Engineer: The target is ejaculatory bulb-specific protein 3 from Obtectomera, possibly just one domain of it: MNVDDVISNRRLLIAYVKCVLEKGRCTPEGKELKSHITEALQSGCDKCTDRQRRSIRKVIKHLIHNENNYWNQLVNMYDPNKIYSKMYERELGTI

The starting binder is a nanobody: QVQLQESGGGLVQAGGSLRLSCVASGRTFSDRIVVWFRQAPGKERKFVAAIAGGIIQYAESVKGRFTISRDNAKNTVHLQMNSLKPEDTAVYYCHSGKLLRPGSYWGKGTQVTVSS

Folding the sequences together gives this model.
């Protein structure tokens, strides 16, 4: 998955986010993103590869800045205690 | 290499208090997410409390009774457990990690037993 292509194409990004929220169909790429977002919000991506961590960092930063409603939905679903999401917002929500 | 060591567990009567400590060697806690988990016999490991910079979170079952704190000078995170109940009986584990970075670490656990 080329994450830069995904975040630059809002329609594609929303389709993947809906897959992750279980509100739409999942392509293989969507399932891959779902597993990484889940790990990011539930463990800080502890088991991710370095490439996956760099990719998910870009996605999370983009969601916080440009798709905050979807970001909040993901947090409510996967990090309801806001352990990891508050740290992402602190570290990535500023420049 | 980084090692985490929990201490402060033991046997205590219901209504009593214990103070757990998690000490790290080799790295500071100051920029890490530190989480206490607990695991009762035959149960899955469950979240208790977390501290990350100025952000503190508690499981609903321990709010108002447990307090997590960090002493950066001693590279130590504490869990003060007050008004203990038999259902708090578990092995308590300390976990340290960083957002989107490799190298998370677990301690070996410390037993807390609360008798009625």
């Amino acid at each position: 998955m080329n994450v830069d292509d995904v975040i630059s194409n809002r329609r594609l990004l929303i389709a993947y986010v809906k897959c992750v929220l279980e509100k739409g169909r999942c392509t293989p790429e969507g399932k891959e993103l779902k597993s990484h977002i889940t790990e990011a919000l539930q463990s800080g991506c502890d088991k991710c590869t370095d490439r996956q961590r760099r990719s998910i960092r870009k996605v999370i930063k983009h969601l916080i800045h440009n798709e905050n409603n979807y970001w909040n939905q993901l947090v409510n679903m996967y990090d309801p205690n806001k352990i990891y999401s508050k740290m992402y917002e602190r570290e990535l929500g500023t420049i | 290499q980084v090692q985490l060591q929990e201490s402060g567990g033991g046997l205590v009567q219901a209504g009593g208090s214990l103070r757990l400590s998690c000490v790290a060697s080799g790295r500071t806690f100051s920029d890490r997410i530190v989480v206490w988990f607990r695991q009762a016999p035959g149960k899955e490991r469950k979240f208790v409390a977390a501290i990350a910079g100025g952000i503190i979170q508690y499981a609903e079952s321990v709010k108002g009774r447990f307090t997590i704190s960090r002493d950066n000078a001693k590279n130590t995170v504490h869990l003060q457990m007050n008004s203990l109940k038999p259902e708090d009986t578990a092995v308590y584990y300390c976990h340290s990690g960083k957002l989107l970075r490799p190298g998370s670490y677990w301690g070996k656990g410390t037993q807390v037993t609360v008798s009625s």

Where do they meet?

Analyst: On a largely helical site. Nanobody residues I33 in CDR1, F47 in the framework, and A50, A52 and I55 in CDR2 cover target N81, I83, Y84, K86 and M87. In CDR3, L99 rests on target Y84, M87 and Y88, while L100, P102 and S104 reach a patch including target G44, D46, R53 and R57. Numbering is sequential along each chain, with no antibody scheme. All the structures and interface effects here are computed predictions, not measurements.

Engineer: What comes of changing the nanobody's G to L at position 97 and R to S at position 101?

Analyst: The pair is predicted to strengthen binding, and this mutant becomes the parent sequence. Glycine has no stable contact, whereas L97 lies against target Y84. Position 101 only grazes the target either way. The added hydrophobic contact may explain the gain, but the edits aren't separated.

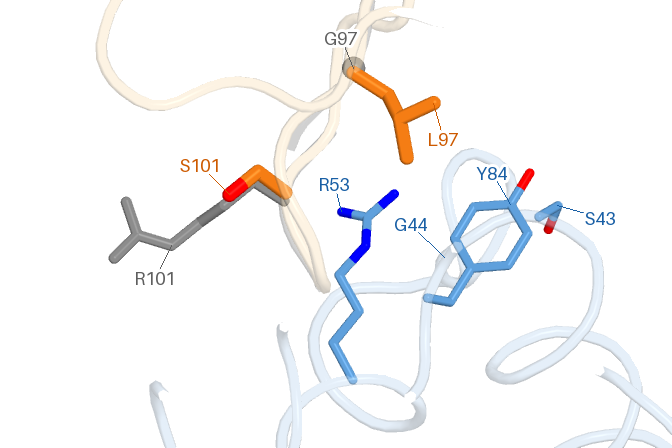
G to L at position 97 and R to S at position 101 near target Y84 and R53, with old side chains gray, new ones orange and target residues blue. Here and below, any dashes link polar atoms that lie close in one sampled model; a bond that most other predictions lack is treated as absent in the text.

Engineer: And L to F at position 100?

Analyst: Predicted binding is essentially unchanged, so the parent sequence stays. Both residues touch target R57 and Y88. The ring reaches target E91 and L92 but gives up C45 and a backbone hydrogen bond with G44. Contacts shift elsewhere too, and the gains and losses seem to cancel.

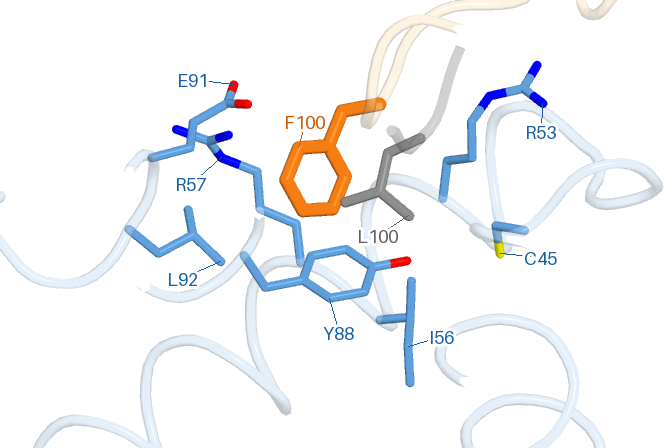
L to F at position 100 among target R57, Y88, E91 and L92.

Engineer: How about I to W at position 55, L to Y at position 99 and P to Q at position 102?

Analyst: This mutant is predicted to weaken binding greatly. In the parent sequence, I55 meets target K86 and R90, L99 meets target Y84, M87 and Y88, and P102 meets target R53. Larger residues may not fit, but without a reliable model of the complex, the cause stays open.

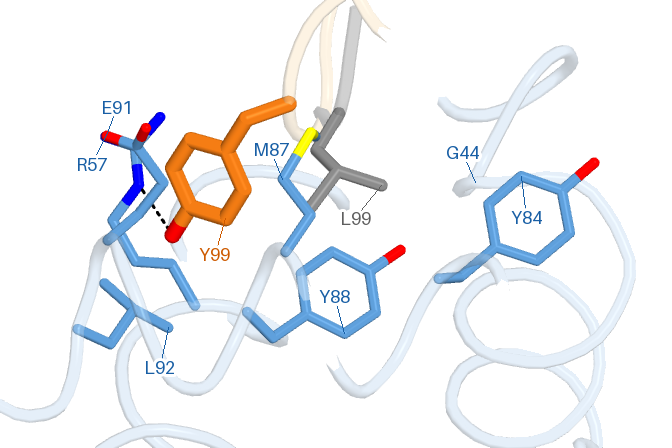
L to Y at position 99 beside target Y84, M87 and Y88.

Engineer: Y to N at position 58, P to V at position 102 and S to D at position 104?

Analyst: Binding is predicted to weaken sharply, and the mutant's placement is uncertain. Nanobody Y58 has no lasting contact, but P102 leans on target R53 and S104 hydrogen-bonds to target D46. An aspartate facing D46 could repel it.

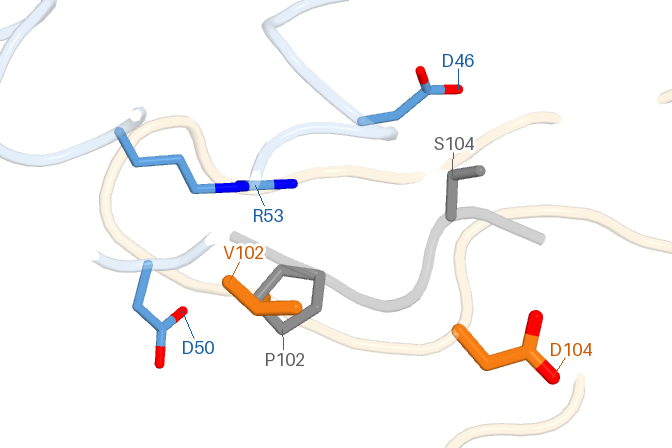
P to V at position 102 and S to D at position 104, with target D46, D50 and R53.

Engineer: What of Q to E at position 57 with S to K at position 104?

Analyst: They are predicted to weaken binding severely. Nanobody Q57 touches target K82 and S104 bonds to target D46, so both new charges look complementary. Yet no dependable complex emerges, and the old contacts don't explain why.

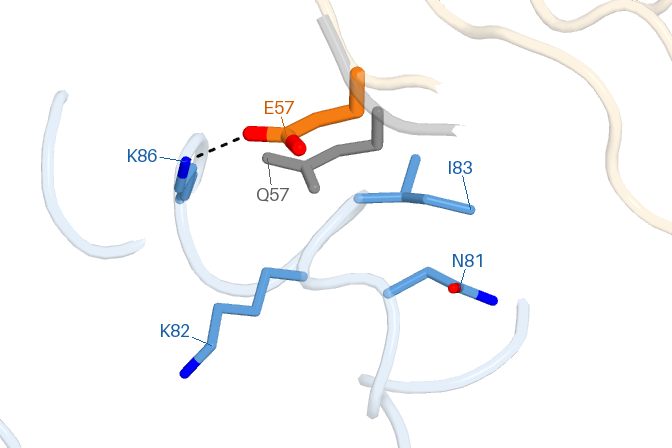
Q to E at position 57 near target K82, I83 and K86.

Engineer: Take I to V at position 33 and G to Y at position 53.

Analyst: That is predicted to weaken binding. The smaller V33 still touches target M87, and Y53 lies against target R90, which glycine only skims. The contacts show no obvious loss, though the loop may miss glycine's flexibility.

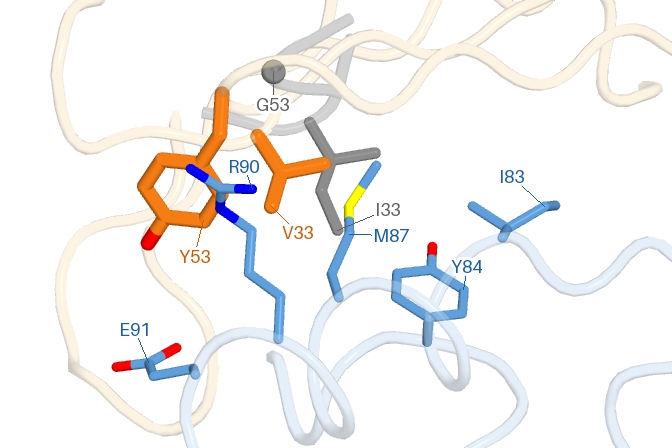
I to V at position 33 and G to Y at position 53 beside target M87 and R90.

Engineer: I to W at position 55, now with L to Y at position 100?

Analyst: Predicted binding weakens greatly, with no trustworthy arrangement of the two proteins. Since phenylalanine is tolerated at nanobody position 100, a ring alone is an unlikely cause. Tyrosine's hydroxyl could be responsible, or tryptophan's bulk against target K86 and R90.

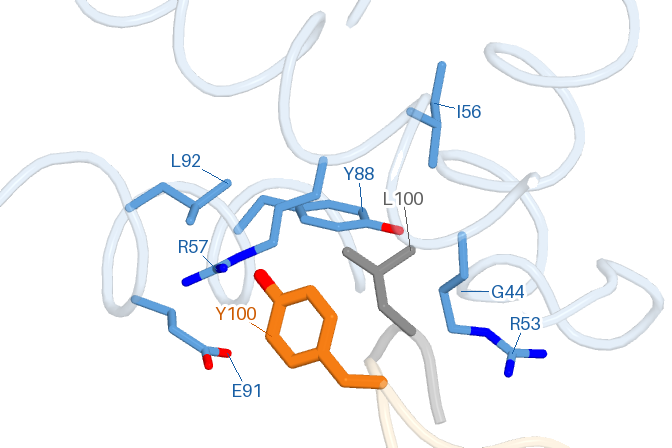
L to Y at position 100 among target R57, Y88 and E91.

Engineer: What about V to Y at position 35, I to R at position 55 and L to R at position 100?

Analyst: Together they are predicted to weaken binding drastically, leaving the new contacts unknown. In the parent sequence, V35 brushes target I83, I55 touches target K86 and R90, and L100 touches target R57. Both new arginines would face positive charges, so repulsion is plausible.

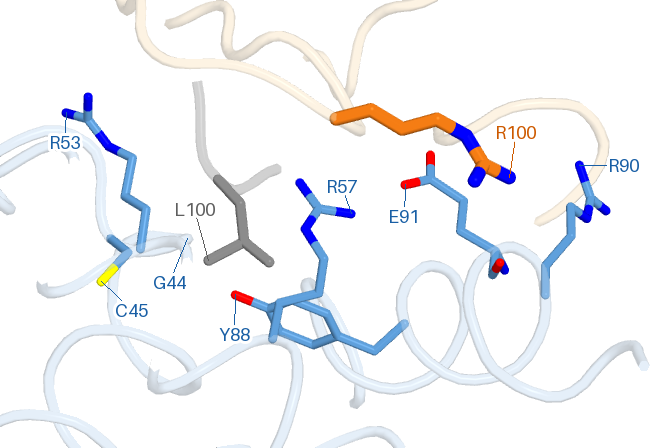
L to R at position 100, overlaid on the parent sequence's pose, near target R53 and R57.

Engineer: And just L to I at position 100?

Analyst: This edit alone is predicted to weaken binding greatly, and the mutant can't be placed reliably. Leucine touches target C45, R57 and Y88 while its backbone bonds to target G44. Isoleucine is equally large but branches nearer the backbone, which may distort the loop.

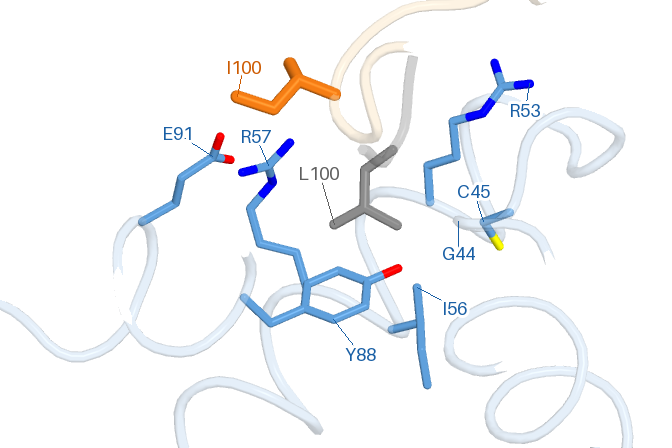
L to I at position 100, overlaid on the parent sequence's pose, with target G44, C45, R57 and Y88.

Engineer: L to Y at position 99 with S to H at position 104?

Analyst: A steep weakening of binding is predicted, without a credible complex. Tyrosine may crowd leucine's spot on target Y84, M87 and Y88, or histidine may fail to reproduce serine's hydrogen bond to target D46.

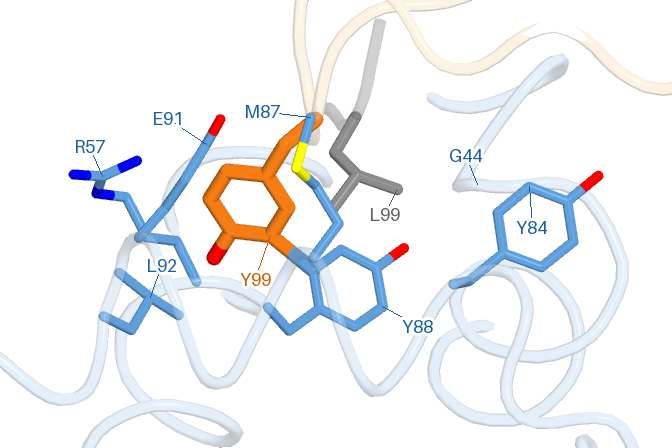
L to Y at position 99 with target Y84, M87 and Y88.

Engineer: How about A to G at position 52, H to K at position 95 and L to D at position 100?

Analyst: These are predicted to strengthen binding greatly, and all three enter the parent sequence. Nanobody H95 hardly reaches target D46, but K95 forms a salt bridge with it and hydrogen-bonds to target Y84 and the backbone of target S43. Meanwhile G52 eases away from target M87, and D100 loses leucine's packing and backbone bond, merely brushing target R53 and R57.

Elsewhere, nanobody Q57 gains a hydrogen bond to the target's K82 backbone and contact with its K86, and V35 settles on target I83, though L99 leaves target Y84. Lysine's long, charged side chain seems the likeliest source of the gain, but no mutant isolates it.

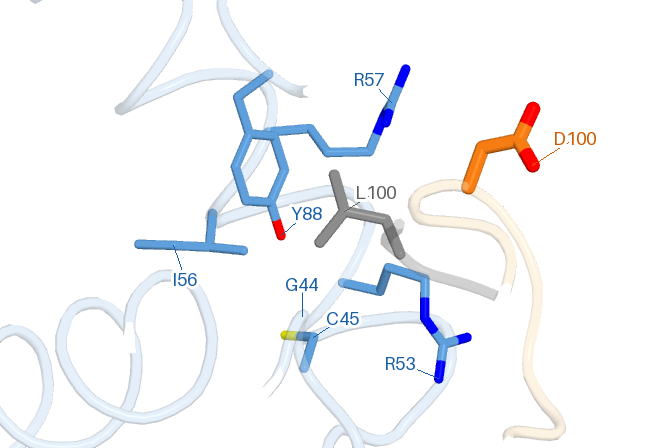
L to D at position 100 near target G44, R53, R57 and Y88.

Engineer: V to Y at position 35 and L to F at position 97?

Analyst: The pair is predicted to weaken binding sharply. Y35 keeps valine's contact with target I83, bonds to its backbone and reaches target Y84. F97 keeps target G44 but trades Y84 for M87. Nanobody F47, Q57 and L99 lose target N81, K86 and G44 respectively, although Q57 gains a bond to the target's N81 backbone. The rings may be displacing their neighbours.

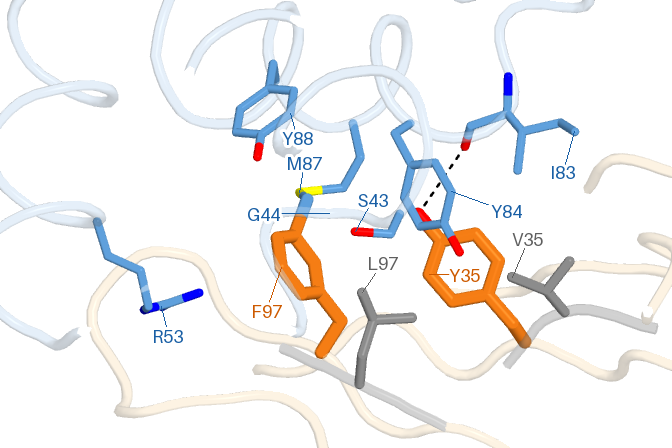
V to Y at position 35 and L to F at position 97 around target G44, I83, Y84 and M87.

Engineer: What does V to I at position 35 do alongside S to P at position 101?

Analyst: It is predicted to weaken binding greatly in that combination. I35 adds target Y84 to its contact with I83, while P101 loses serine's faint touch on target R53. Nanobody I55 comes away from target M87 and R90, and Q57 loses its bond to target K82. Proline's rigidity or the extra bulk at 35 might shift the nanobody.

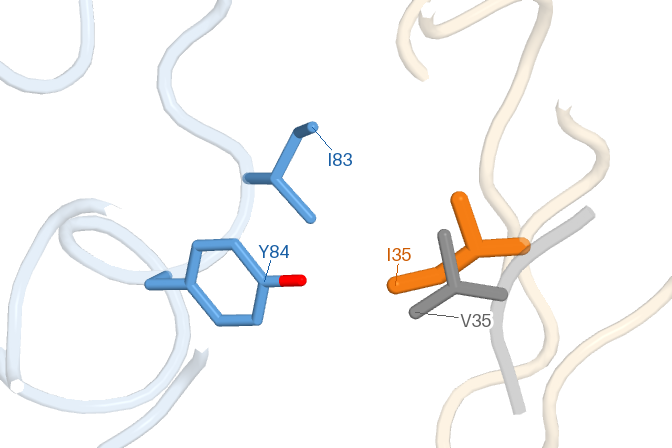
V to I at position 35 beside target I83 and Y84.

Engineer: A to K at position 50, I to M at position 55 and S to W at position 101?

Analyst: Binding is predicted to weaken severely, and no convincing complex forms. Nanobody A50 sits lightly by target I83 and M87, a hydrophobic spot that probably disfavors lysine. The mutant also alters I55, which touches target K86, M87 and R90, and adds bulk near target R53, so the cause is unresolved.

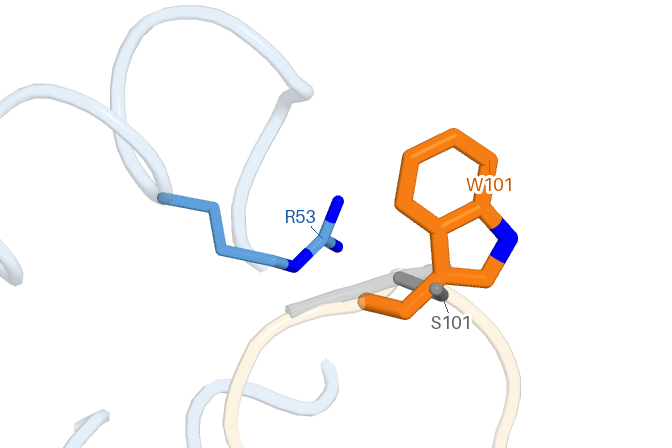
S to W at position 101, overlaid on the parent sequence's pose, beside target R53.

Engineer: And L to H at position 99 with D to R at position 100?

Analyst: They are predicted to weaken binding drastically, with the new geometry uncertain. Nanobody L99 nestles against target G44, M87, Y88 and E91, where a polar ring may fit poorly. D100 lies near target R53 and R57, which could repel arginine.

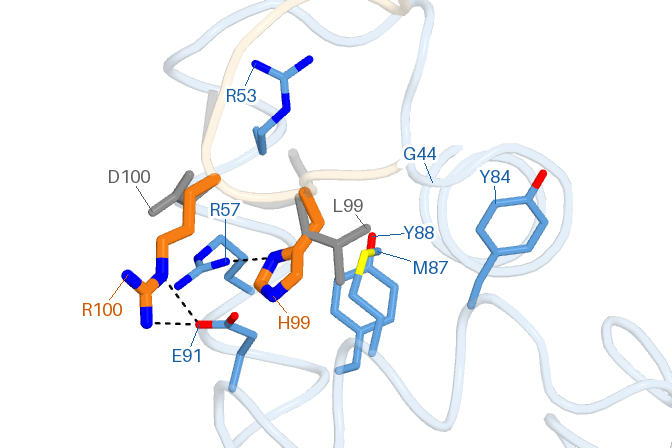
L to H at position 99 and D to R at position 100 among target R53, R57, M87 and Y88.

Engineer: G to S at position 52, I to P at position 55 and L to V at position 99?

Analyst: Predicted binding weakens greatly, and the new contacts can't be read. All three original residues border target M87, glycine only faintly. Proline may reshape CDR2, and valine may be too short to replace leucine.

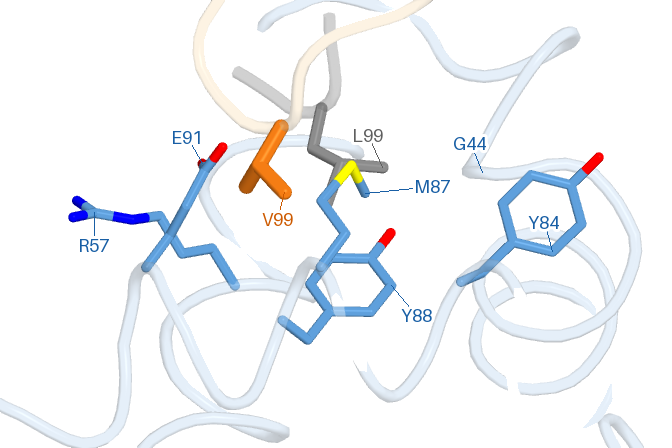
L to V at position 99 near target G44, M87, Y88 and E91.

Engineer: What about Q to I at position 57?

Analyst: It is predicted to strengthen binding and joins the parent sequence. Isoleucine gives up the hydrogen bond to the target's K82 backbone, keeps target K86 and gains target I83, which nanobody V35 now leaves. This edit stands alone, so it earns the credit. Hydrophobic contact here seems worth more than the lost bond.

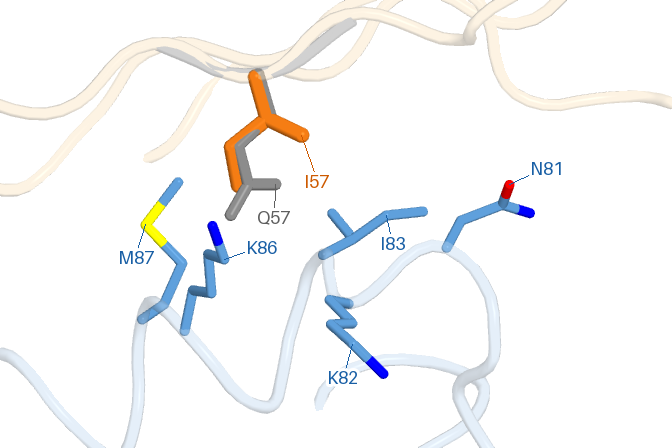
Q to I at position 57 beside target K82, I83 and K86.

Engineer: Which design comes out best overall?

Analyst: That mutant, which is predicted to bind far more strongly than the start. It carries G52, I57, K95, L97, D100 and S101: QVQLQESGGGLVQAGGSLRLSCVASGRTFSDRIVVWFRQAPGKERKFVAAIGGGIIIYAESVKGRFTISRDNAKNTVHLQMNSLKPEDTAVYYCKSLKLDSPGSYWGKGTQVTVSS

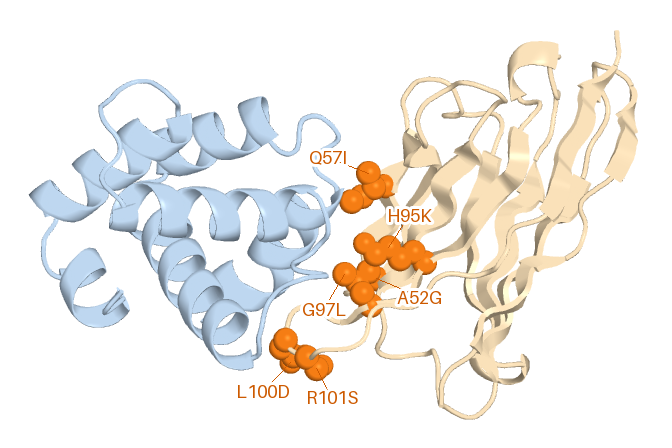
The whole final complex, with the target pale blue, the nanobody pale orange and side chains that differ from the start as orange spheres.

Engineer: So what does this target want from a binder?

Analyst: The predictions favor hydrophobic cover over target I83, Y84, M87 and Y88, supplied by nanobody F47, isoleucines at 33, 55 and 57, and leucines at 97 and 99. Beside that, they favor polar partners for target D46: lysine at 95 for a salt bridge and serine at 104 for a hydrogen bond. At the edges, nanobody P102 rests on target R53, and the backbone of G53 bonds to target R90.

Nanobody position 100 accepts leucine or phenylalanine. The best design has aspartate there, against target R57 but near the like charge of target E91, and its own contribution is unknown.

The predictions argue against isoleucine at 100. Less certainly, because those edits come in combinations, they disfavor arginine facing the target's basic residues, larger side chains at 35, and replacing I55, L99, P102 or S104. They favor a new contact only when the rest of the interface still fits around it.